# A minibinder on the surface of a glycosyltransferase

The binder covers a largely helical surface of a glycosyltransferase from Enterobacteriaceae, where aromatic and aliphatic side chains lie among acidic residues and neighbouring loops.

Target sequence: MFVGRLDEQKDPLTLIKAFELIEKKYPNVYLDIVGDGELKGHCEELVEKLKIQDKVIFHGWVEKPYSFYLNCNVFICPSKYEAFGFIFVEAAYFKKPIITTNVEGIPEVVVDSKMGYLIKPGNFLDLSKRMTNLLESNSLCVAMGEYGHKYVTSNFDIEKCIEKYQAVYDDL

Starting binder sequence: SAVRRLARALLRALRVARRVGPDAQLRAIELALQGLRILDNFRDGYITREQAIERLEELIEETERVIEEFERQAAQ

This is the structural model for those sequences.
Amino acid sequence: MFVGRLDEQKDPLTLIKAFELIEKKYPNVYLDIVGDGELKGHCEELVEKLKIQDKVIFHGWVEKPYSFYLNCNVFICPSKYEAFGFIFVEAAYFKKPIITTNVEGIPEVVVDSKMGYLIKPGNFLDLSKRMTNLLESNSLCVAMGEYGHKYVTSNFDIEKCIEKYQAVYDDL
Amino acid sequence: SAVRRLARALLRALRVARRVGPDAQLRAIELALQGLRILDNFRDGYITREQAIERLEELIEETERVIEEFERQAAQ
Repeated sequence: MFVGRLDEQKDPLTLIKAFELIEKKYPNVYLDIVGDGELKGHCEELVEKLKIQDKVIFHGWVEKPYSFYLNCNVFICPSKYEAFGFIFVEAAYFKKPIITTNVEGIPEVVVDSKMGYLIKPGNFLDLSKRMTNLLESNSLCVAMGEYGHKYVTSNFDIEKCIEKYQAVYDDL
Repeated sequence: SAVRRLARALLRALRVARRVGPDAQLRAIELALQGLRILDNFRDGYITREQAIERLEELIEETERVIEEFERQAAQ
């Protein structure tokens, strides 16, 4: 699953490319895309070009995406840059293993190989490999999800996010 | 500001919840996640300034009620 703005920052196109590489091997696996943005048309065009529209579902923007987190197996957002990392805190709270990138503050929120995987931005081949690793092991998904939940609920990451958002939006 | 008041309430809820127990801690975390979701939706341009303020004010009221509940539990 992906949750986020469909823009260059969140890079949903890299995710779609990676999903296409593995989707035929896993006939019951679907990609849920929750969000909207300037790249939505490009994402839809790529999905049609790759002929995977029957396995990729665009849900649009959802104000409270909690049911999507609860029902997904893996959370993926291959961001090219990230100032806050809130969506990873949110996914970890719901005990979902995370695949994302090793940029900016993401390593502070997502512990590589413990609660998911960090890849280089744009590397859809490595992304597809990590997706395969998690799809083939429910026990790994459960272990990483449990680690991530404990990590974000017990190490003050949420308080750091509150402070970061307050600093930027103090005029609201 | 609504953000400043919410941040103060959320941080207080998290602090008080630690004295109550694990269930209270998860409840405070859930309130914090709700607040952060409002701000992230505003940052992404999905809701207007006025919509964000309305949602923040509602969450402030709920958070303050939850803090009072935690304080009663901590006094036991």

The binder has three helices. Helix 1 follows the target's C-terminal helix, helix 2 runs past the target's Tyr93, Phe86 and Tyr165, and helix 3 meets its terminal Leu172. All structures and outcomes here are computed predictions, not laboratory measurements. Substitutions always refer to the binder, and each mutant is built on and compared with the current lead, initially the starting design.

## Helix 2 beside the target's Tyr93 and Tyr66

The first mutant combines Ile29→Phe and Gln34→Phe. Ile29 rests against the target's Tyr93, Thr153 and Ile158, while Gln34 only grazes its Tyr66. The modelled interface improves, and this becomes the current lead. Phe29 keeps the old partners and adds the target's Val89 and Val152, and Phe34 settles against Tyr66. Both rings plausibly bury more nonpolar surface, though this mutant cannot apportion the credit.

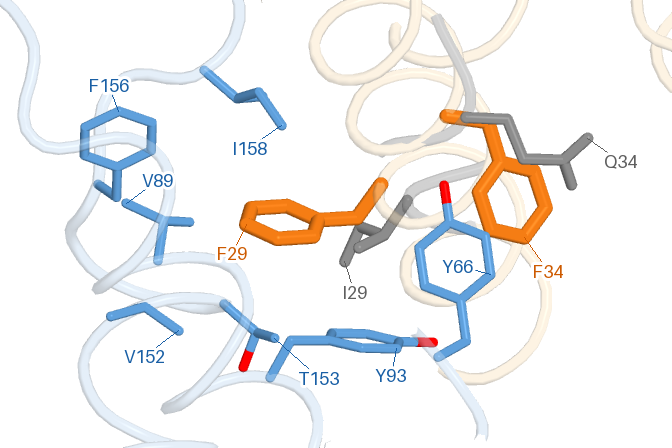
Ile29→Phe and Gln34→Phe near the target's Tyr66, Val89, Tyr93 and Ile158, with old side chains gray, new ones orange and target residues blue. The close-ups each come from a single predicted structure, whose polar contacts are dashed; the discussion ignores those that don't recur across predictions.

## The target's C-terminal end

Val3→Ile and Ala7→Thr alter helix 1, where Val3 touches the target's Gln166, Tyr169 and Leu172, and Ala7 touches Gln166. Predicted binding is essentially unchanged, so neither is kept. Ile3 adds the target's Asp170 and a backbone hydrogen bond to Leu172, and Thr7 reaches its Ile162, but nearby contacts are lost, perhaps offsetting these gains.

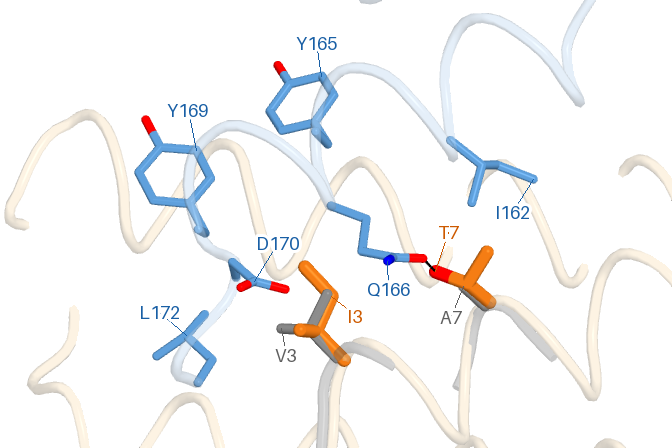
Val3→Ile and Ala7→Thr beside the target's Ile162, Gln166, Tyr169 and Leu172.

On helix 3, Arg49→Phe replaces a residue that touches the target's Leu172 and forms a salt bridge and a hydrogen bond with its Asp171. The modelled interface holds level, and Arg49 stays. The ring lies against both residues, so packing may compensate for the lost polar bonds.

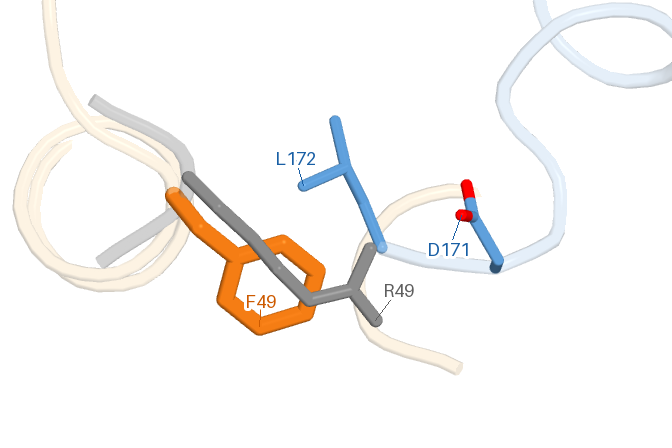
Arg49→Phe next to the target's Asp171 and Leu172.

## Along helix 2, from the target's Thr153 to Tyr165

Gln25→Trp changes a position with no stable target contact. This mutant is predicted to bind more tightly and becomes the current lead. Trp25 hydrogen-bonds to the backbone of the target's Thr153 and leans on its Ile158, although the binder's Leu33 and Leu36 lose touch with Ile158. An indole offers both a hydrogen-bond donor and a broad nonpolar face, which probably suits this spot.

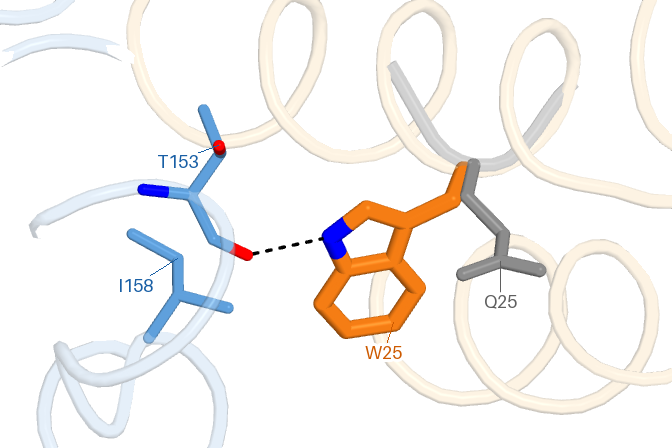
Gln25→Trp with the target's Thr153 and Ile158.

Leu36→Phe enlarges a side chain nestled against the target's Phe86, Cys161 and Tyr165. No real change in affinity is expected, and leucine is retained. The ring additionally reaches the target's Ile158 and Ile162, but leucine may already fill this space adequately.

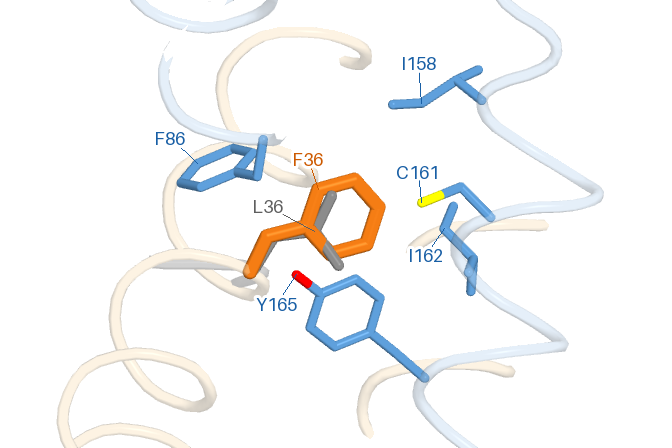
Leu36→Phe among the target's Phe86, Ile158, Cys161, Ile162 and Tyr165.

Next come Glu30→Ile and Arg37→Tyr together. Glu30 lies against the target's Tyr93 and hydrogen-bonds to it, while Arg37 touches its Pro65 and Phe86 and forms a salt bridge with Glu90. The modelled interface deteriorates sharply, and the pair is dropped. Ile30 merely brushes the target's Tyr66, and Tyr37 turns to its Glu63, Pro65 and the backbone of Val62. The binder's Trp25 also loses its hydrogen bond. Forfeiting these polar links is a likely cause, but either substitution could be responsible.

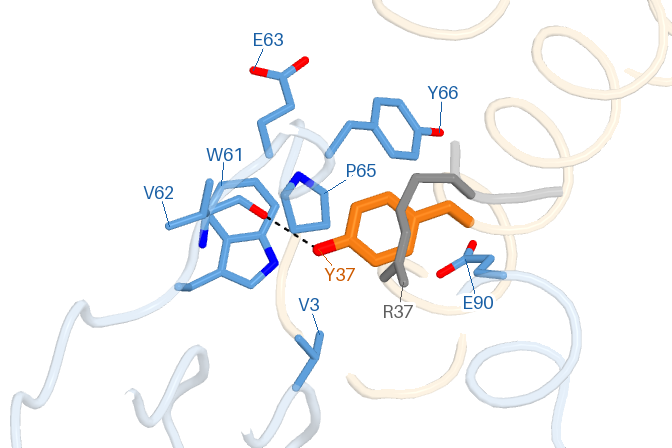
Arg37→Tyr near the target's Val62, Glu63, Pro65 and Glu90.

Leu10→Phe, on helix 1, is paired with Leu39→Ile. Leu10 contacts the target's Ile162, and Leu39 its Tyr165 and Tyr169. The mutant is predicted to bind far more weakly, so both leucines stay. The new residues touch the same partners, leaving the result unexplained by contacts. A bulky ring or a β-branched side chain might strain the binder's helical packing.

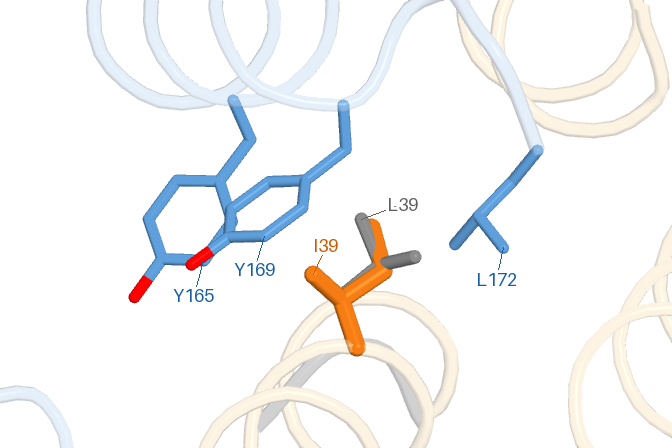
Leu39→Ile beside the target's Tyr165, Tyr169 and Leu172.

## The target's Tyr66 and Trp61

Phe34→Met replaces the ring resting on the target's Tyr66. Predicted affinity scarcely moves, and the current lead stands. Methionine hardly reaches Tyr66, suggesting that this contact contributes little.

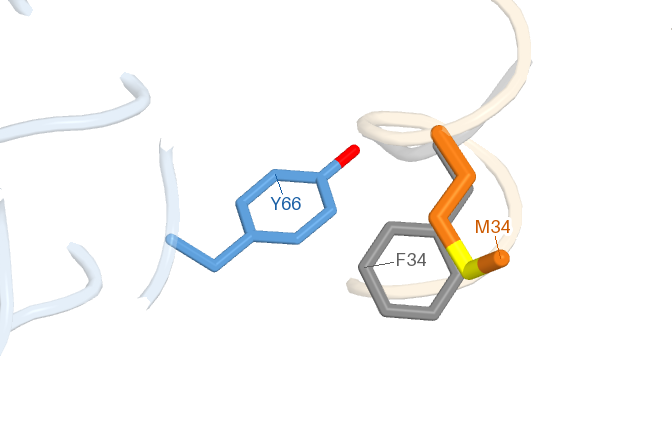
Phe34→Met facing the target's Tyr66.

In the loop after helix 2, Tyr46→Lys changes a residue that lies on the target's Trp61 and hydrogen-bonds to the backbone of its Asp36. The modelled interface is neither better nor worse, and Tyr46 remains. The hydrogen bond disappears, as do those from the binder's Asp40 and Asp44, but lysine still lies against Trp61, which may be enough.

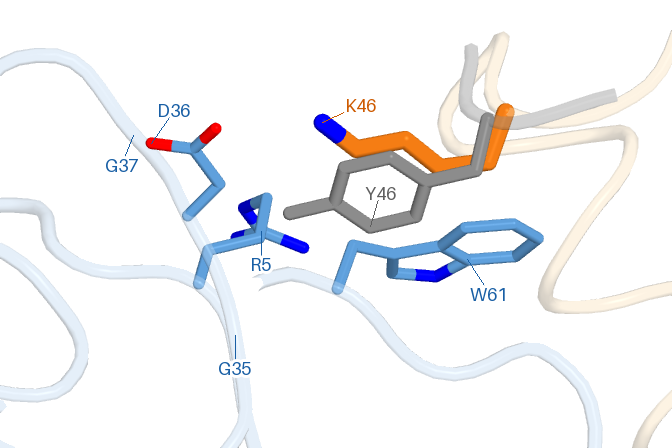
Tyr46→Lys near the target's Arg5, Asp36 and Trp61.

## The target's surface around Ile158 and Ile162

Phe29→Glu puts a charge where the ring meets the target's Val89, Tyr93, Val152, Thr153 and Ile158. This is expected to reduce affinity greatly and is not kept. Glu29 touches only Thr153, and the binder's Trp25 and Glu30 lose their hydrogen bonds. A carboxylate is costly to bury and probably cannot replace the ring in this mostly nonpolar pocket.

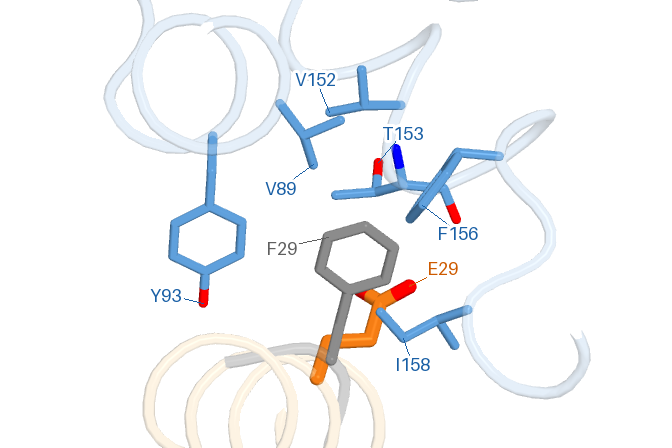
Phe29→Glu amid the target's Val89, Tyr93, Val152, Thr153 and Ile158.

Gly35→Tyr adds a side chain where the binder makes no lasting contact. The modelled interface improves, making this the current lead. Tyr35 lies against the target's Ile162 and Tyr165 and hydrogen-bonds to the backbone of Ile162 and Gln166, while the binder's Leu10 gives up Ile162. The ring likely fills a gap, and replacing glycine may also steady the helix.

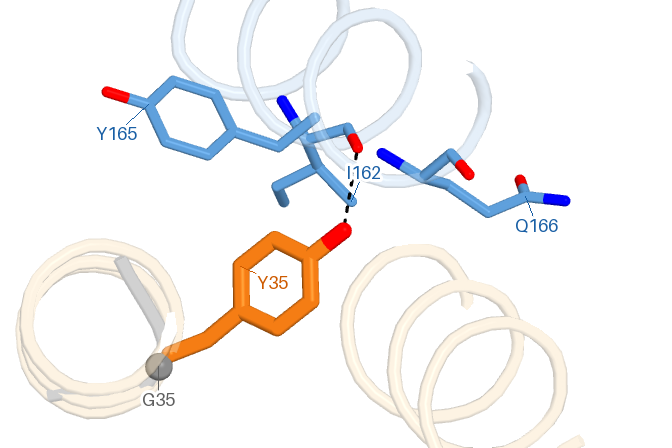
Gly35→Tyr with the target's Ile162, Tyr165 and Gln166.

Phe29→Ile restores the starting residue in the pocket between the target's Val89, Tyr93 and Ile158. Much weaker binding is predicted, so Phe29 stays. Ile29 reaches only Tyr93, and the binder's Trp25 and Glu30 lose contacts too. Hydrophobicity alone appears insufficient: the ring's size and shape probably seat this whole end of the helix.

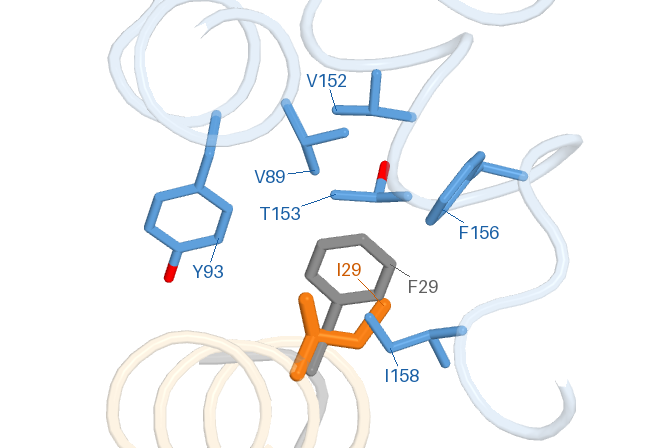
Phe29→Ile among the target's Val89, Tyr93, Val152 and Ile158.

Ala7→Val accompanies Tyr35→Gly. Ala7 touches the target's Gln166, and Tyr35 engages its Ile162, Tyr165 and Gln166. The modelled interface deteriorates, and neither is adopted. Val7 keeps the Gln166 contact, whereas Gly35 loses hold of the target. Since tyrosine helped when introduced alone, its removal is the likelier cause.

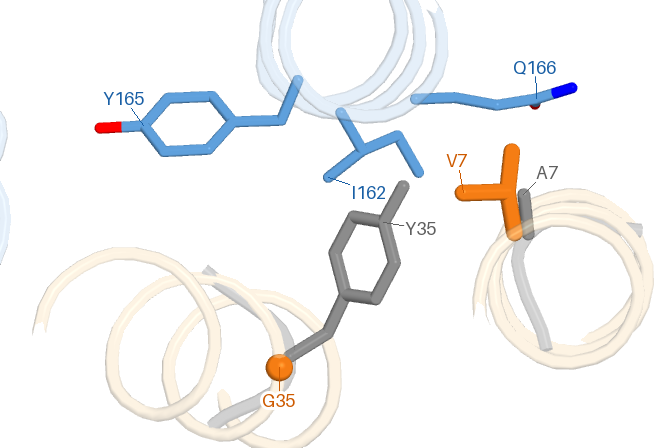
Tyr35→Gly and Ala7→Val beside the target's Ile162, Tyr165 and Gln166.

## Between the target's Tyr66 and Glu90

Phe34→Tyr is combined with Arg37→Val. Phe34 rests on the target's Tyr66, and Arg37 touches its Pro65 and Phe86 while pairing with Glu90. A large drop in affinity is expected, and the current lead is retained. Tyr34 still meets Tyr66, but Val37 keeps only Phe86, and the binder's Asn41 loses its hydrogen bond to the target's Glu63. Short, uncharged valine cannot form the salt bridge, a plausible reason for the drop.

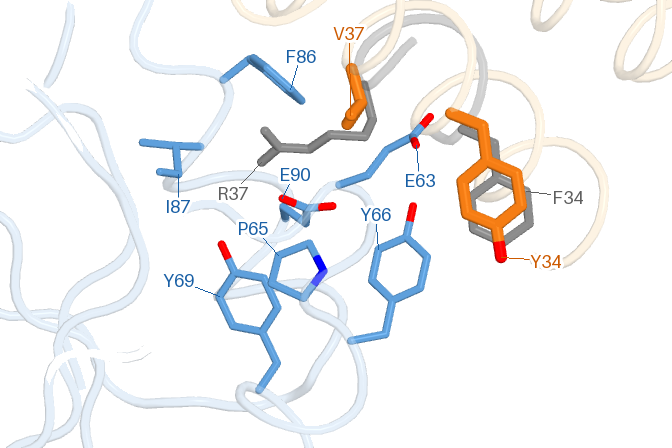
Arg37→Val and Phe34→Tyr near the target's Pro65, Tyr66, Phe86 and Glu90.

Phe34→Tyr on its own adds a hydroxyl to the ring touching the target's Tyr66. Predicted binding stays about the same, and Phe34 is kept. Tyr34 shifts to the target's Lys64, and the binder's Glu30 loses its hydrogen bond to the target's Tyr93. This tolerance points to Arg37→Val as the damaging half of the previous pair.

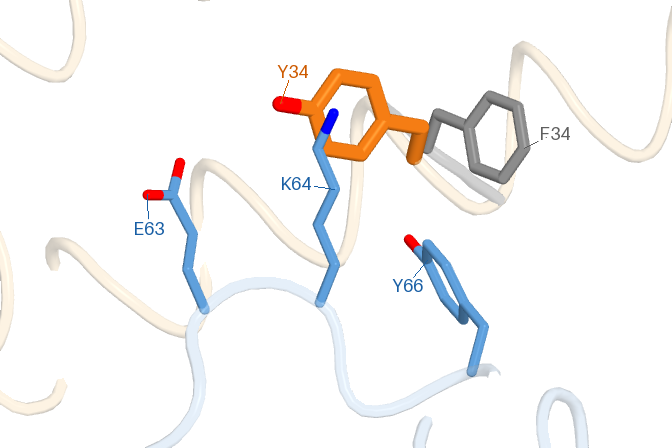
Phe34→Tyr beside the target's Glu63, Lys64 and Tyr66.

## The interface as a whole

The best design carries Gln25→Trp, Ile29→Phe, Gln34→Phe and Gly35→Tyr. It is predicted to bind far more tightly than the starting design, with a confidently modelled interface.

Final binder sequence: SAVRRLARALLRALRVARRVGPDAWLRAFELALFYLRILDNFRDGYITREQAIERLEELIEETERVIEEFERQAAQ

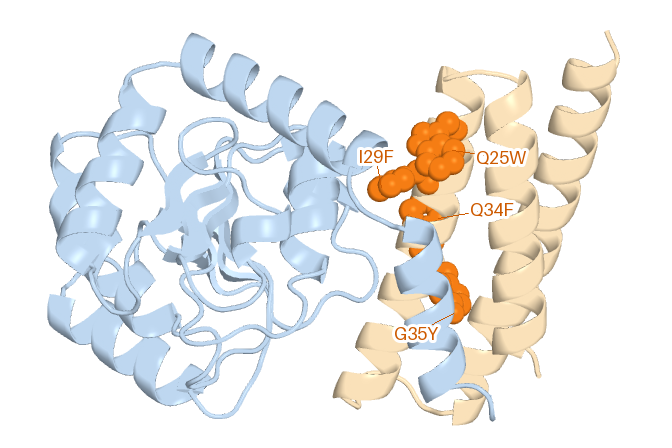
The final complex, with the target pale blue, the binder pale orange and side chains that differ from the start as orange spheres.

The predictions favor aromatic residues along binder helix 2: phenylalanine at 29 for the target's Val89, Tyr93 and Ile158 pocket, tryptophan at 25 for its Thr153 and Ile158, and tyrosine at 35 for its Ile162 and Tyr165. The last two combine packing with hydrogen bonds to the target's backbone. Binder position 37 appears to need arginine's length and positive charge, opposite the target's Glu90.

Binder positions 3, 7, 34, 36, 46 and 49 accept certain alternatives without predicted gain. The models argue against an acidic or smaller aliphatic residue at 29, glycine at 35, valine at 37, and the pairs Glu30→Ile with Arg37→Tyr and Leu10→Phe with Leu39→Ile.